# Side-chain replacements in a minibinder for an archaeal NFACT protein

The target, an archaeal NFACT RNA-binding domain-containing protein: MVNNFRKFTLDTGKDILAGKDANSNDGLVAQSKPKDVLLHTLAPGSPFVNVGENPEKGELKEAAIFCASKSQAWRDVKKDVVVNWFYKKDTTKGKKDKPGLWHTKHEGKIVVKKDEIIRLIDSQSQ

The starting minibinder, 75 residues long: MKREFQFGDITASVEVDEEDNSVDIEYRDDRSGKPPVTVILFVSAAEVERLVKDDGALQRVVEELLDLVLEAARR

The two are predicted to dock like this:
């Protein structure tokens, strides 16, 4: 199955993937390897982002800012956004779970400051 | 740089990462039996310099993030 993922390049030159909708989020998480690090905002309505195995801390930061910038939490209030990060191996999806819904059992949190989100959006010349 | 703060029943173990410009926190509530909650706050280099020199400022940042952690735990 081929999904249309969002791809973007970190400052290190690493390419990472993100979902665009509930179905591509499901595809992204499903194809992830057990030790891949994934990100999703604490609140509903964000892409899942796959930053791969053993990301550098700066790579994790950039991925978190990107995740926040495409989130409903950001669109709703334009304030700091909490992003969860977790390993693929710590995710589960029940047979009756809605598209895009995944459960996690062990996760860390990253607080993304609104100024970093604004800076990213400004840097993405449209 | 490492510090530890106490907020009622919650202990916060804090490391200020001067290389990656972050405040890395582990919140523990030993009474709850719940696993610790980890939080990373990315900051500017100027803020790192300020926080490593001013324990009161660092404690206030860690306390403000505690409210966020407690709010998240209620969900």
């Amino acid at each position: 199955m081929v999904n249309n993922f969002r791809k973007f390049t970190l400052d290190t030159g690493k390419d990472i993937l993100a979902g665009k909708d509930a179905n591509s989020n499901d595809g992204l998480v499903a194809q992830s390897k057990p030790k891949d690090v994934l990100l999703h905002t604490l609140a509903p309505g964000s892409p899942f982002v796959n930053v791969g195995e053993n990301p550098e801390k700066g790579e994790l930061k950039e991925a978190a800012i990107f995740c926040a910038s495409k989130s409903q939490a950001w669109r709703d209030v334009k304030k700091d956004v909490v992003v969860n990060w977790f390993y693929k191996k710590d995710t589960t999806k029940g047979k009756k779970d809605k598209p895009g819904l995944w459960h996690t059992k062990h996760e860390g949190k990253i607080v993304v400051k609104k100024d970093e989100i604004i800076r990213l959006i400004d840097s993405q010349s449209q | 740089m490492k510090r530890e703060f106490q907020f009622g029943d919650i202990t916060a173990s804090v490391e200020v990462d001067e290389e990656d410009n972050s405040v890395d926190i582990e919140y523990r509530d030993d009474r709850s039996g719940k696993p610790p909650v980890t939080v990373i706050l990315f900051v500017s280099a100027a803020e790192v310099e300020r926080l490593v020199k001013d324990d009161g400022a660092l404690q206030r940042v860690v306390e403000e993030l505690l409210d966020l952690v407690l709010e998240a735990a209620r969900r």

At the starting site, the binder's fourth strand pairs with the backbone of target Lys109 and Val111. Its second helix lies against target Leu42, Val82 and Val111, while its acidic residues gather around target Lys57.

All structures and outcomes here are computed rather than measured, and real binding may differ. Each variant carries binder replacements and is compared with the parent, the best design so far, which changes only when a variant beats it.

## 1. L65F and A72V

On the binder's second helix, Leu65 touches target Val111 and Ala72 touches target Leu42. Is this variant worth synthesizing for tighter binding?

No, it is predicted to bind far worse. Both contacts persist and Val72 adds target Val82, but binder Leu41 loses target Lys113. The larger side chains may shift how the binder sits.

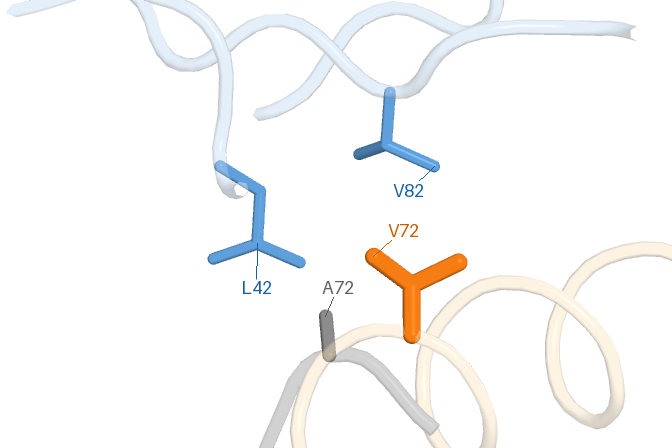
A72V near target Leu42 and Val82 (blue), with the old side chain gray, the new one orange and the old binder laid onto the new pose. Throughout, dashed lines are the polar contacts of just the one model drawn; the description keeps to bonds found in a majority of the models.

## 2. L41M, F42W and R75Q

Binder Leu41 meets target Val111 and Lys113, Phe42 meets target Lys57, Lys61 and Ile110, and Arg75 has no lasting partner. Is this variant an improvement or a regression?

It is a predicted improvement and becomes the parent. Met41 and Trp42 keep the same partners, and Gln75 stays free. Flexible methionine and the broader tryptophan ring may fit better, though neither is tested alone.

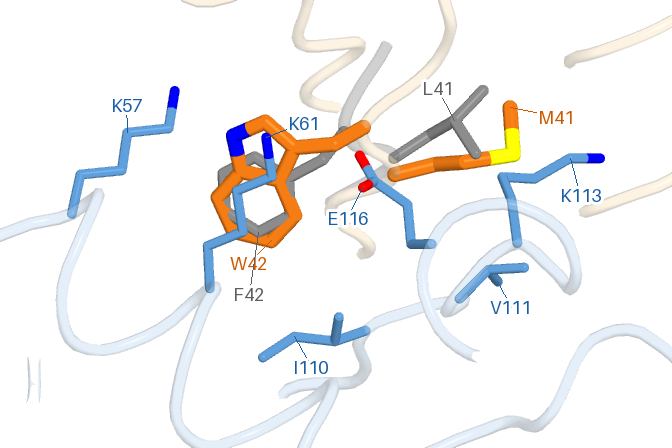
F42W and L41M among target Lys57, Lys61, Ile110, Val111 and Lys113.

## 3. S22E and I40T

Binder Ser22 hydrogen-bonds to target Lys57, and Ile40 pairs with the backbone of target Lys109 and Val111. True or false: these replacements change binding very little?

False; predicted binding deteriorates sharply. The variant cannot be placed reliably on the target, so no contacts are available to explain the loss.

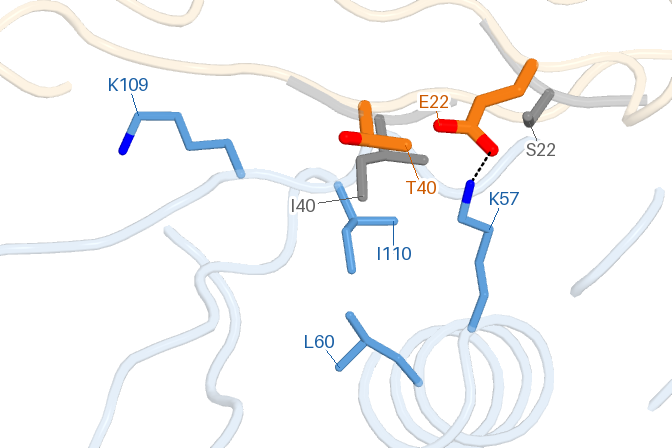
I40T and S22E with target Lys57, Leu60, Lys109 and Ile110.

## 4. I40V, L65M and A72L

Binder Ile40 pairs with the target strand, Leu65 now grazes target Val111, and Ala72 rests on target Leu42. Does this variant bind less well than the parent?

Yes, far less well by prediction, and its position is uncertain. Changing strand and helix together may spoil their joint fit.

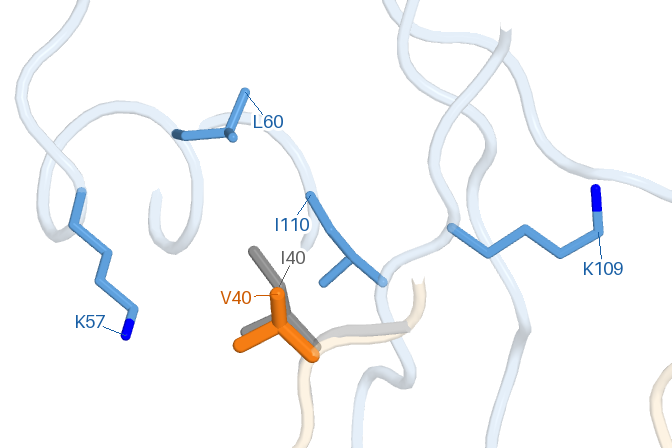
I40V with target Lys57, Leu60, Lys109 and Ile110.

## 5. D24P, M41K and W42F

Binder Asp24 forms a salt bridge with target Lys57. Met41 touches target Val111 and Lys113, and Trp42 touches target Lys57, Lys61 and Ile110. Do these replacements weaken or strengthen binding?

They are expected to weaken it greatly, and no dependable arrangement emerges. Proline removes a charge and may distort its strand, while the new lysine could repel target Lys113.

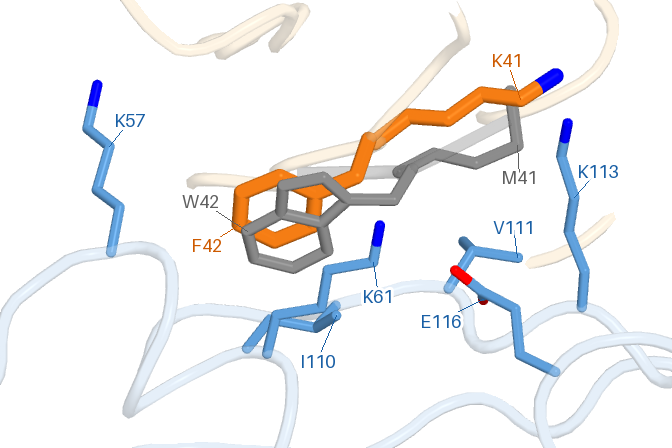
W42F and M41K with target Lys57, Lys61, Ile110, Val111 and Lys113.

## 6. V39E and M41A

Binder Val39 brushes target Lys109 and Val111, while Met41 lies against target Val111 and Lys113. Does this variant bind more tightly than the parent?

No, its computed binding is much weaker. Glu39 presses against target Val111, which Ala41 hardly reaches. Trading nonpolar cover for a charge beside that valine is probably costly.

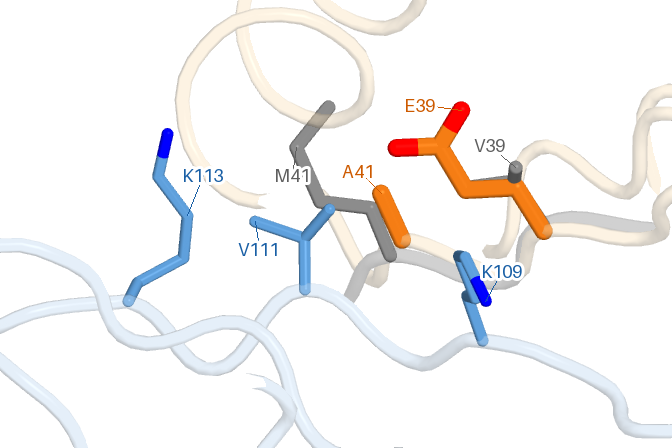
V39E and M41A beside target Lys109, Val111 and Lys113.

## 7. D24H and L65H

Binder Asp24 pairs its charge with target Lys57, and Leu65 skims target Val111. Is this variant worth making for tighter binding?

No, it is predicted to bind worse. His24 hydrogen-bonds to target Lys57 and His65 meets target Val111, but binder Met41 loses target Lys113 and Ala72 loses target Leu42. Polar, mostly neutral histidine may substitute poorly for an acid or a hydrocarbon.

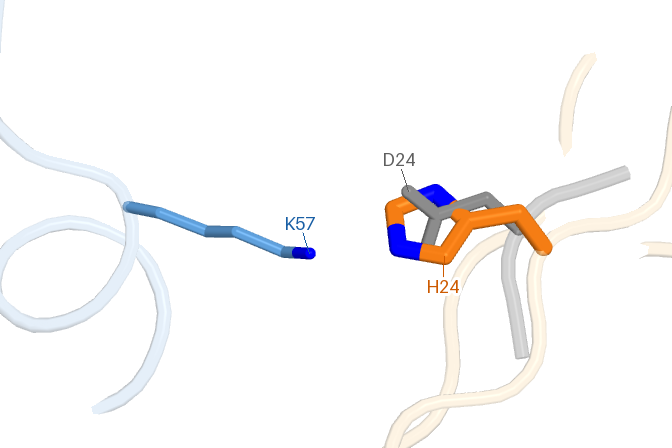
D24H beside target Lys57.

## 8. I40T and L65I

Binder Ile40 bonds to the backbone of target Lys109 and Val111, and Leu65 only just reaches that valine. For binding, is this an improvement or a regression?

The prediction is an improvement, making this the parent. Thr40 keeps the backbone bonds, Ile65 and Leu68 settle on target Val111, and Val37 and Val39 meet target Lys109. This packing may outweigh the contacts that binder Ser22, Asp24 and Trp42 lose with target Lys57. Variant 3 also contains I40T, so the accompanying replacement evidently matters.

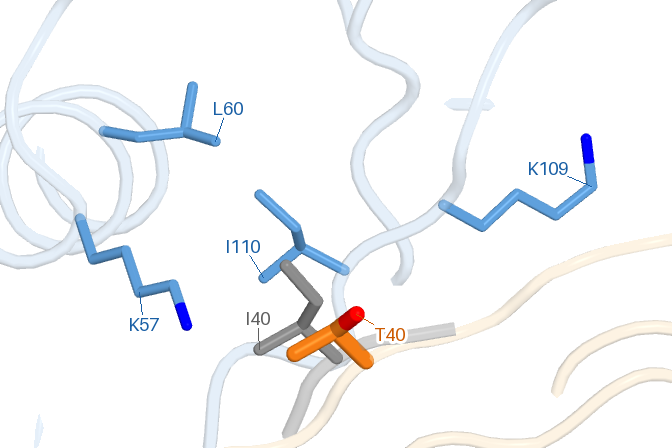
I40T near target Lys57, Leu60, Lys109 and Ile110.

## 9. D20L and T40S

Binder Asp20, in a loop, now forms a salt bridge with target Lys57, and Thr40 pairs with the target strand. True or false: binding changes very little?

False; modelled binding falls steeply. Ser40 retains the backbone bonds, but Leu20 only grazes target Lys57, which bridges to binder Asp24 instead. Losing the loop's charge or threonine's strand-favoring branch could be responsible.

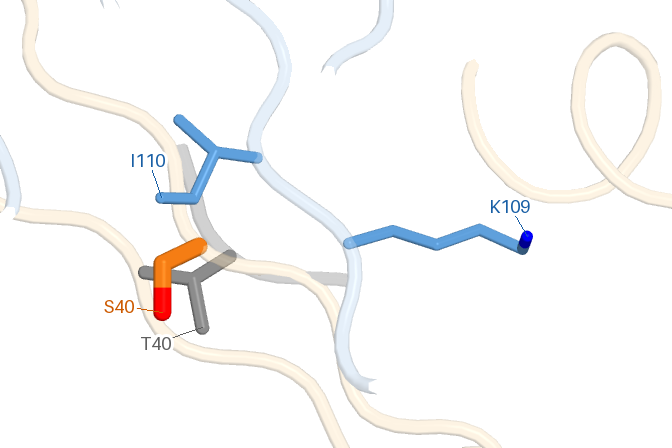
T40S beside target Lys109 and Ile110.

## 10. A72M and Q75L

Binder Ala72 touches target Leu42 and Val82, and the terminal Gln75 brushes target Ala43 and Pro44. Does this variant bind less well than the parent?

No, it is predicted to bind about as well, and the parent stays. Met72 adds target Ala43 and Val81, and Leu75 rests on target Ala43. Extra contacts need not bring a gain.

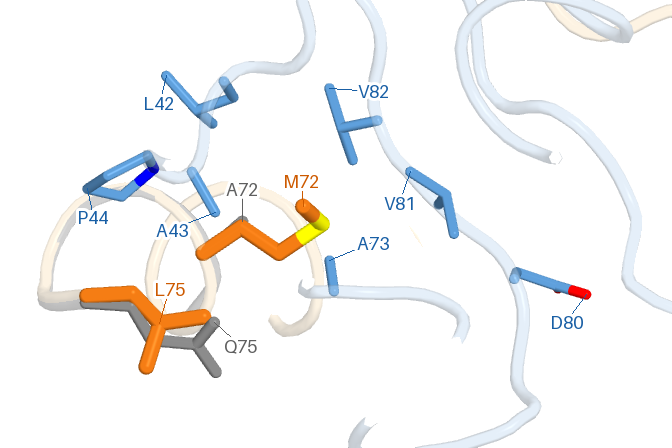
A72M and Q75L among target Leu42, Ala43, Pro44, Val81 and Val82.

## 11. V37D, V39G and L68E

Binder Val37 and Val39 lie against target Lys109, and Leu68 against target Asp80, Val82 and Val111. Do these replacements weaken or strengthen binding?

They weaken predicted binding severely, leaving no trustworthy placement. All three remove nonpolar surface. Glycine may also loosen the strand, and Glu68 could repel target Asp80.

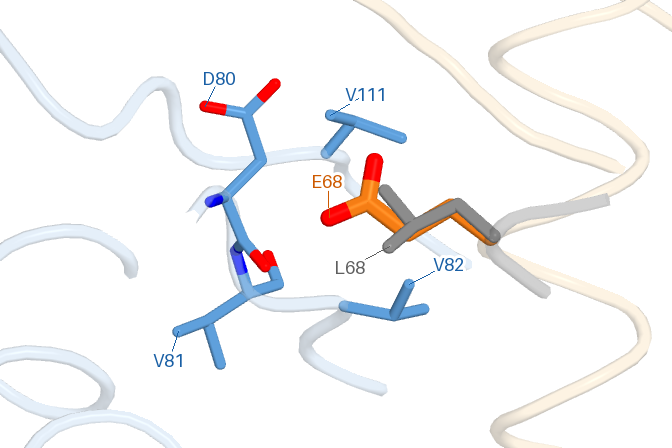
L68E near target Asp80, Val82 and Val111, with the variant laid onto the earlier design's pose.

## 12. D20E and A72V

Binder Asp20 bridges to target Lys57, and Ala72 sits against target Leu42 and Val82. Does this variant bind more tightly than the parent?

No, it is expected to bind far less tightly. Glu20 loses the salt bridge despite keeping the charge, and Val72 exchanges target Val82 for Ala43. The acid's length may matter, or valine may suit this helix poorly, as variant 1 also suggests.

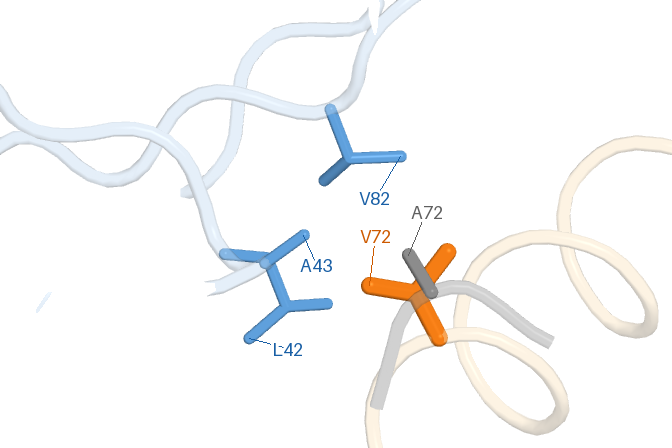
A72V beside target Leu42, Ala43 and Val82.

## 13. S22E and A72S

Binder Ser22 now lacks a steady partner, while Ala72 touches target Leu42 and Val82. Is this variant worth synthesizing for tighter binding?

Likely yes: predicted binding improves, and it becomes the parent. Glu22 forms a salt bridge with target Lys57, and Ser72 keeps target Leu42. The bridge is a plausible cause, though it is not isolated. Glu22 and Thr40, the pair from variant 3, now coexist alongside Ile65 and Ser72, so their effect seems to depend on context.

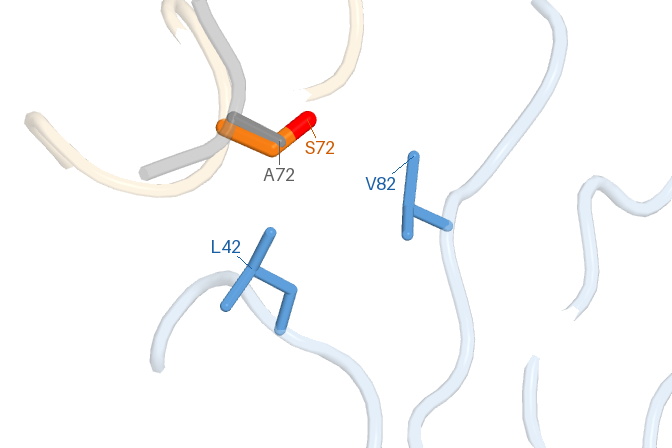
A72S beside target Leu42 and Val82.

## 14. E22R, T38F and A73Q

Binder Glu22 bridges to target Lys57, Thr38 bonds to the backbone of target Lys109, and Ala73 skims target Leu42. Is this variant an improvement or a regression?

It is a predicted regression. Phe38 keeps the backbone bond and Gln73 meets target Leu42, but Arg22 brings positive charge beside target Lys57, and binder Asp20 loses its bridge. Repulsion is the likely cost.

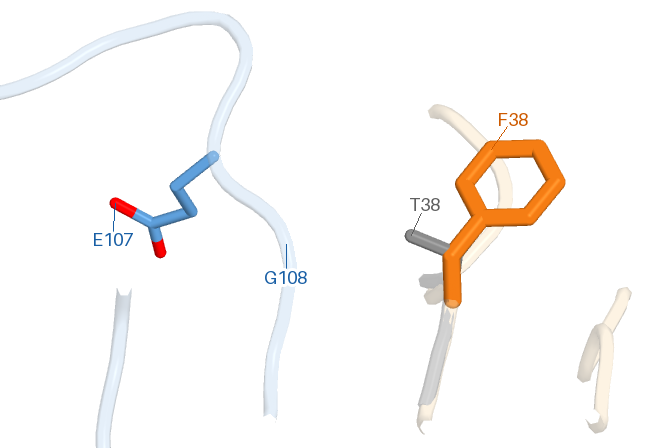
T38F near target Glu107 and Gly108.

## 15. S72F and A73L

Binder Ser72 rests on target Leu42, which Ala73 lightly touches. True or false: these replacements leave binding nearly unchanged?

False; computed binding deteriorates greatly. Phe72 reaches target Leu42 and Lys109, Leu73 finds no steady partner, and binder Thr38 loses its backbone bond to target Lys109. The rigid ring may disturb the strand pairing.

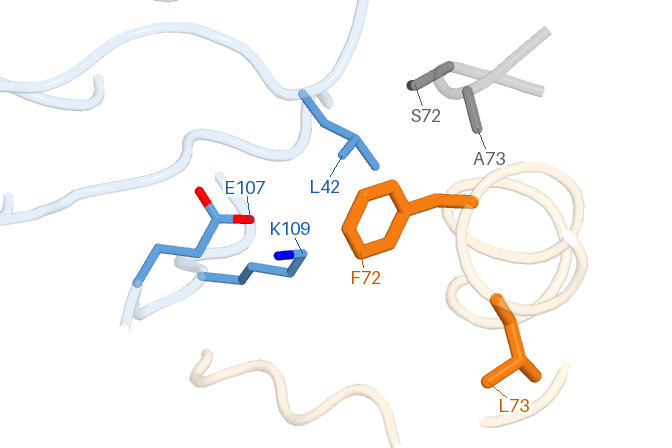
S72F and A73L near target Leu42, Glu107 and Lys109, with the old binder laid onto the new pose.

## 16. I65L and E71F

Binder Ile65 sits on target Val111, and Glu71 has no lasting target contact. Does this variant bind less well than the parent?

Yes, much less well in the prediction. Phe71 gains target Leu42, but Leu65 scarcely reaches target Val111, Leu68 loses target Asp80 and Val69 loses target Val82. Together with variant 8, this suggests that isoleucine seats the helix better.

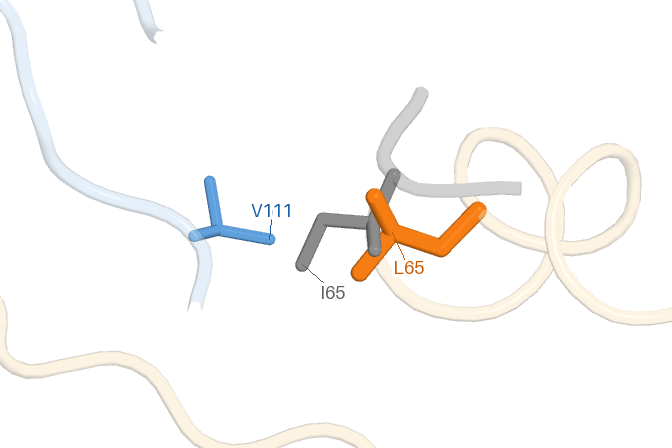
I65L beside target Val111.

## 17. L68M and E71I

Binder Leu68 touches target Asp80 and Val82, while Glu71 has no steady target partner. Do these replacements weaken or strengthen binding?

They are predicted to weaken it. Met68 keeps both partners and Ile71 gains none, so the contacts leave the decline unexplained.

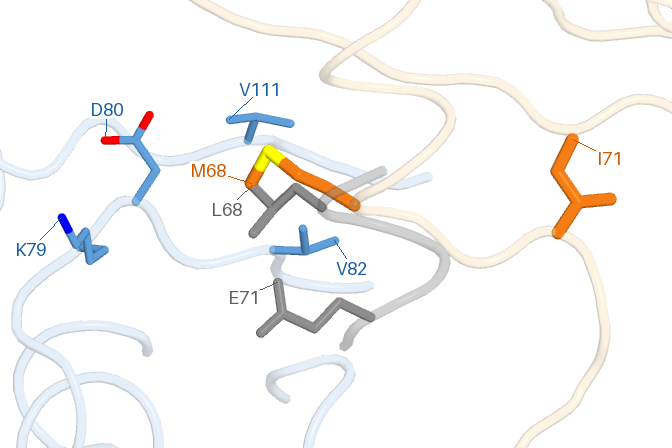
L68M and E71I near target Lys79, Asp80, Val82 and Val111.

## The resulting design and what the target wants

Variant 13 is the best overall: MKREFQFGDITASVEVDEEDNEVDIEYRDDRSGKPPVTVTMWVSAAEVERLVKDDGALQRVVEEILDLVLESARQ

It carries S22E, I40T, L41M, F42W, L65I, A72S and R75Q. Its predicted binding is far better than the starting design's, and its interface is modelled with confidence.

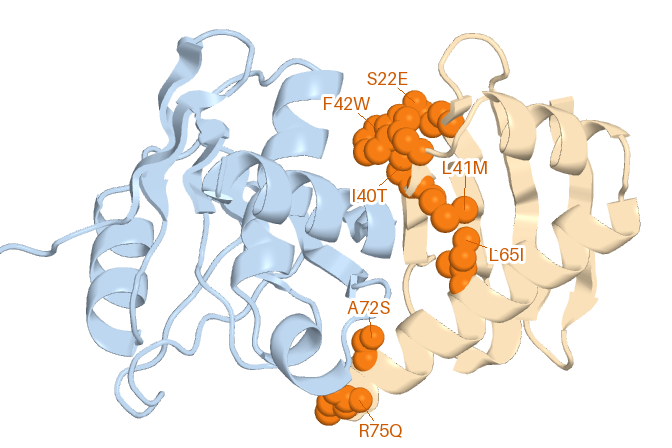
The final complex, with the target pale blue, the binder pale orange and side chains that differ from the start as orange spheres.

Because replacements always come in groups, preferences at single positions are inferences. The predictions favor a binder strand whose Thr38 and Thr40 pair with the target backbone at Lys109 and Val111. Nonpolar side chains surround this pairing: Val37 and Val39 on target Lys109, Met41 on target Val111 and Lys113, and Trp42 on target Lys61 and Ile110.

They also favor two acids, binder Asp20 and Glu22, beside target Lys57. On the binder helix, Ile65, Leu68 and Val69 cover target Val111 and Val82. A small residue at binder position 72 suits target Leu42, although flexible methionine appears tolerated.

The predictions disfavor variants that put charges into the nonpolar contacts, positive charge beside target Lys57, proline or glycine in the binder strands, or valine, leucine or phenylalanine at binder position 72.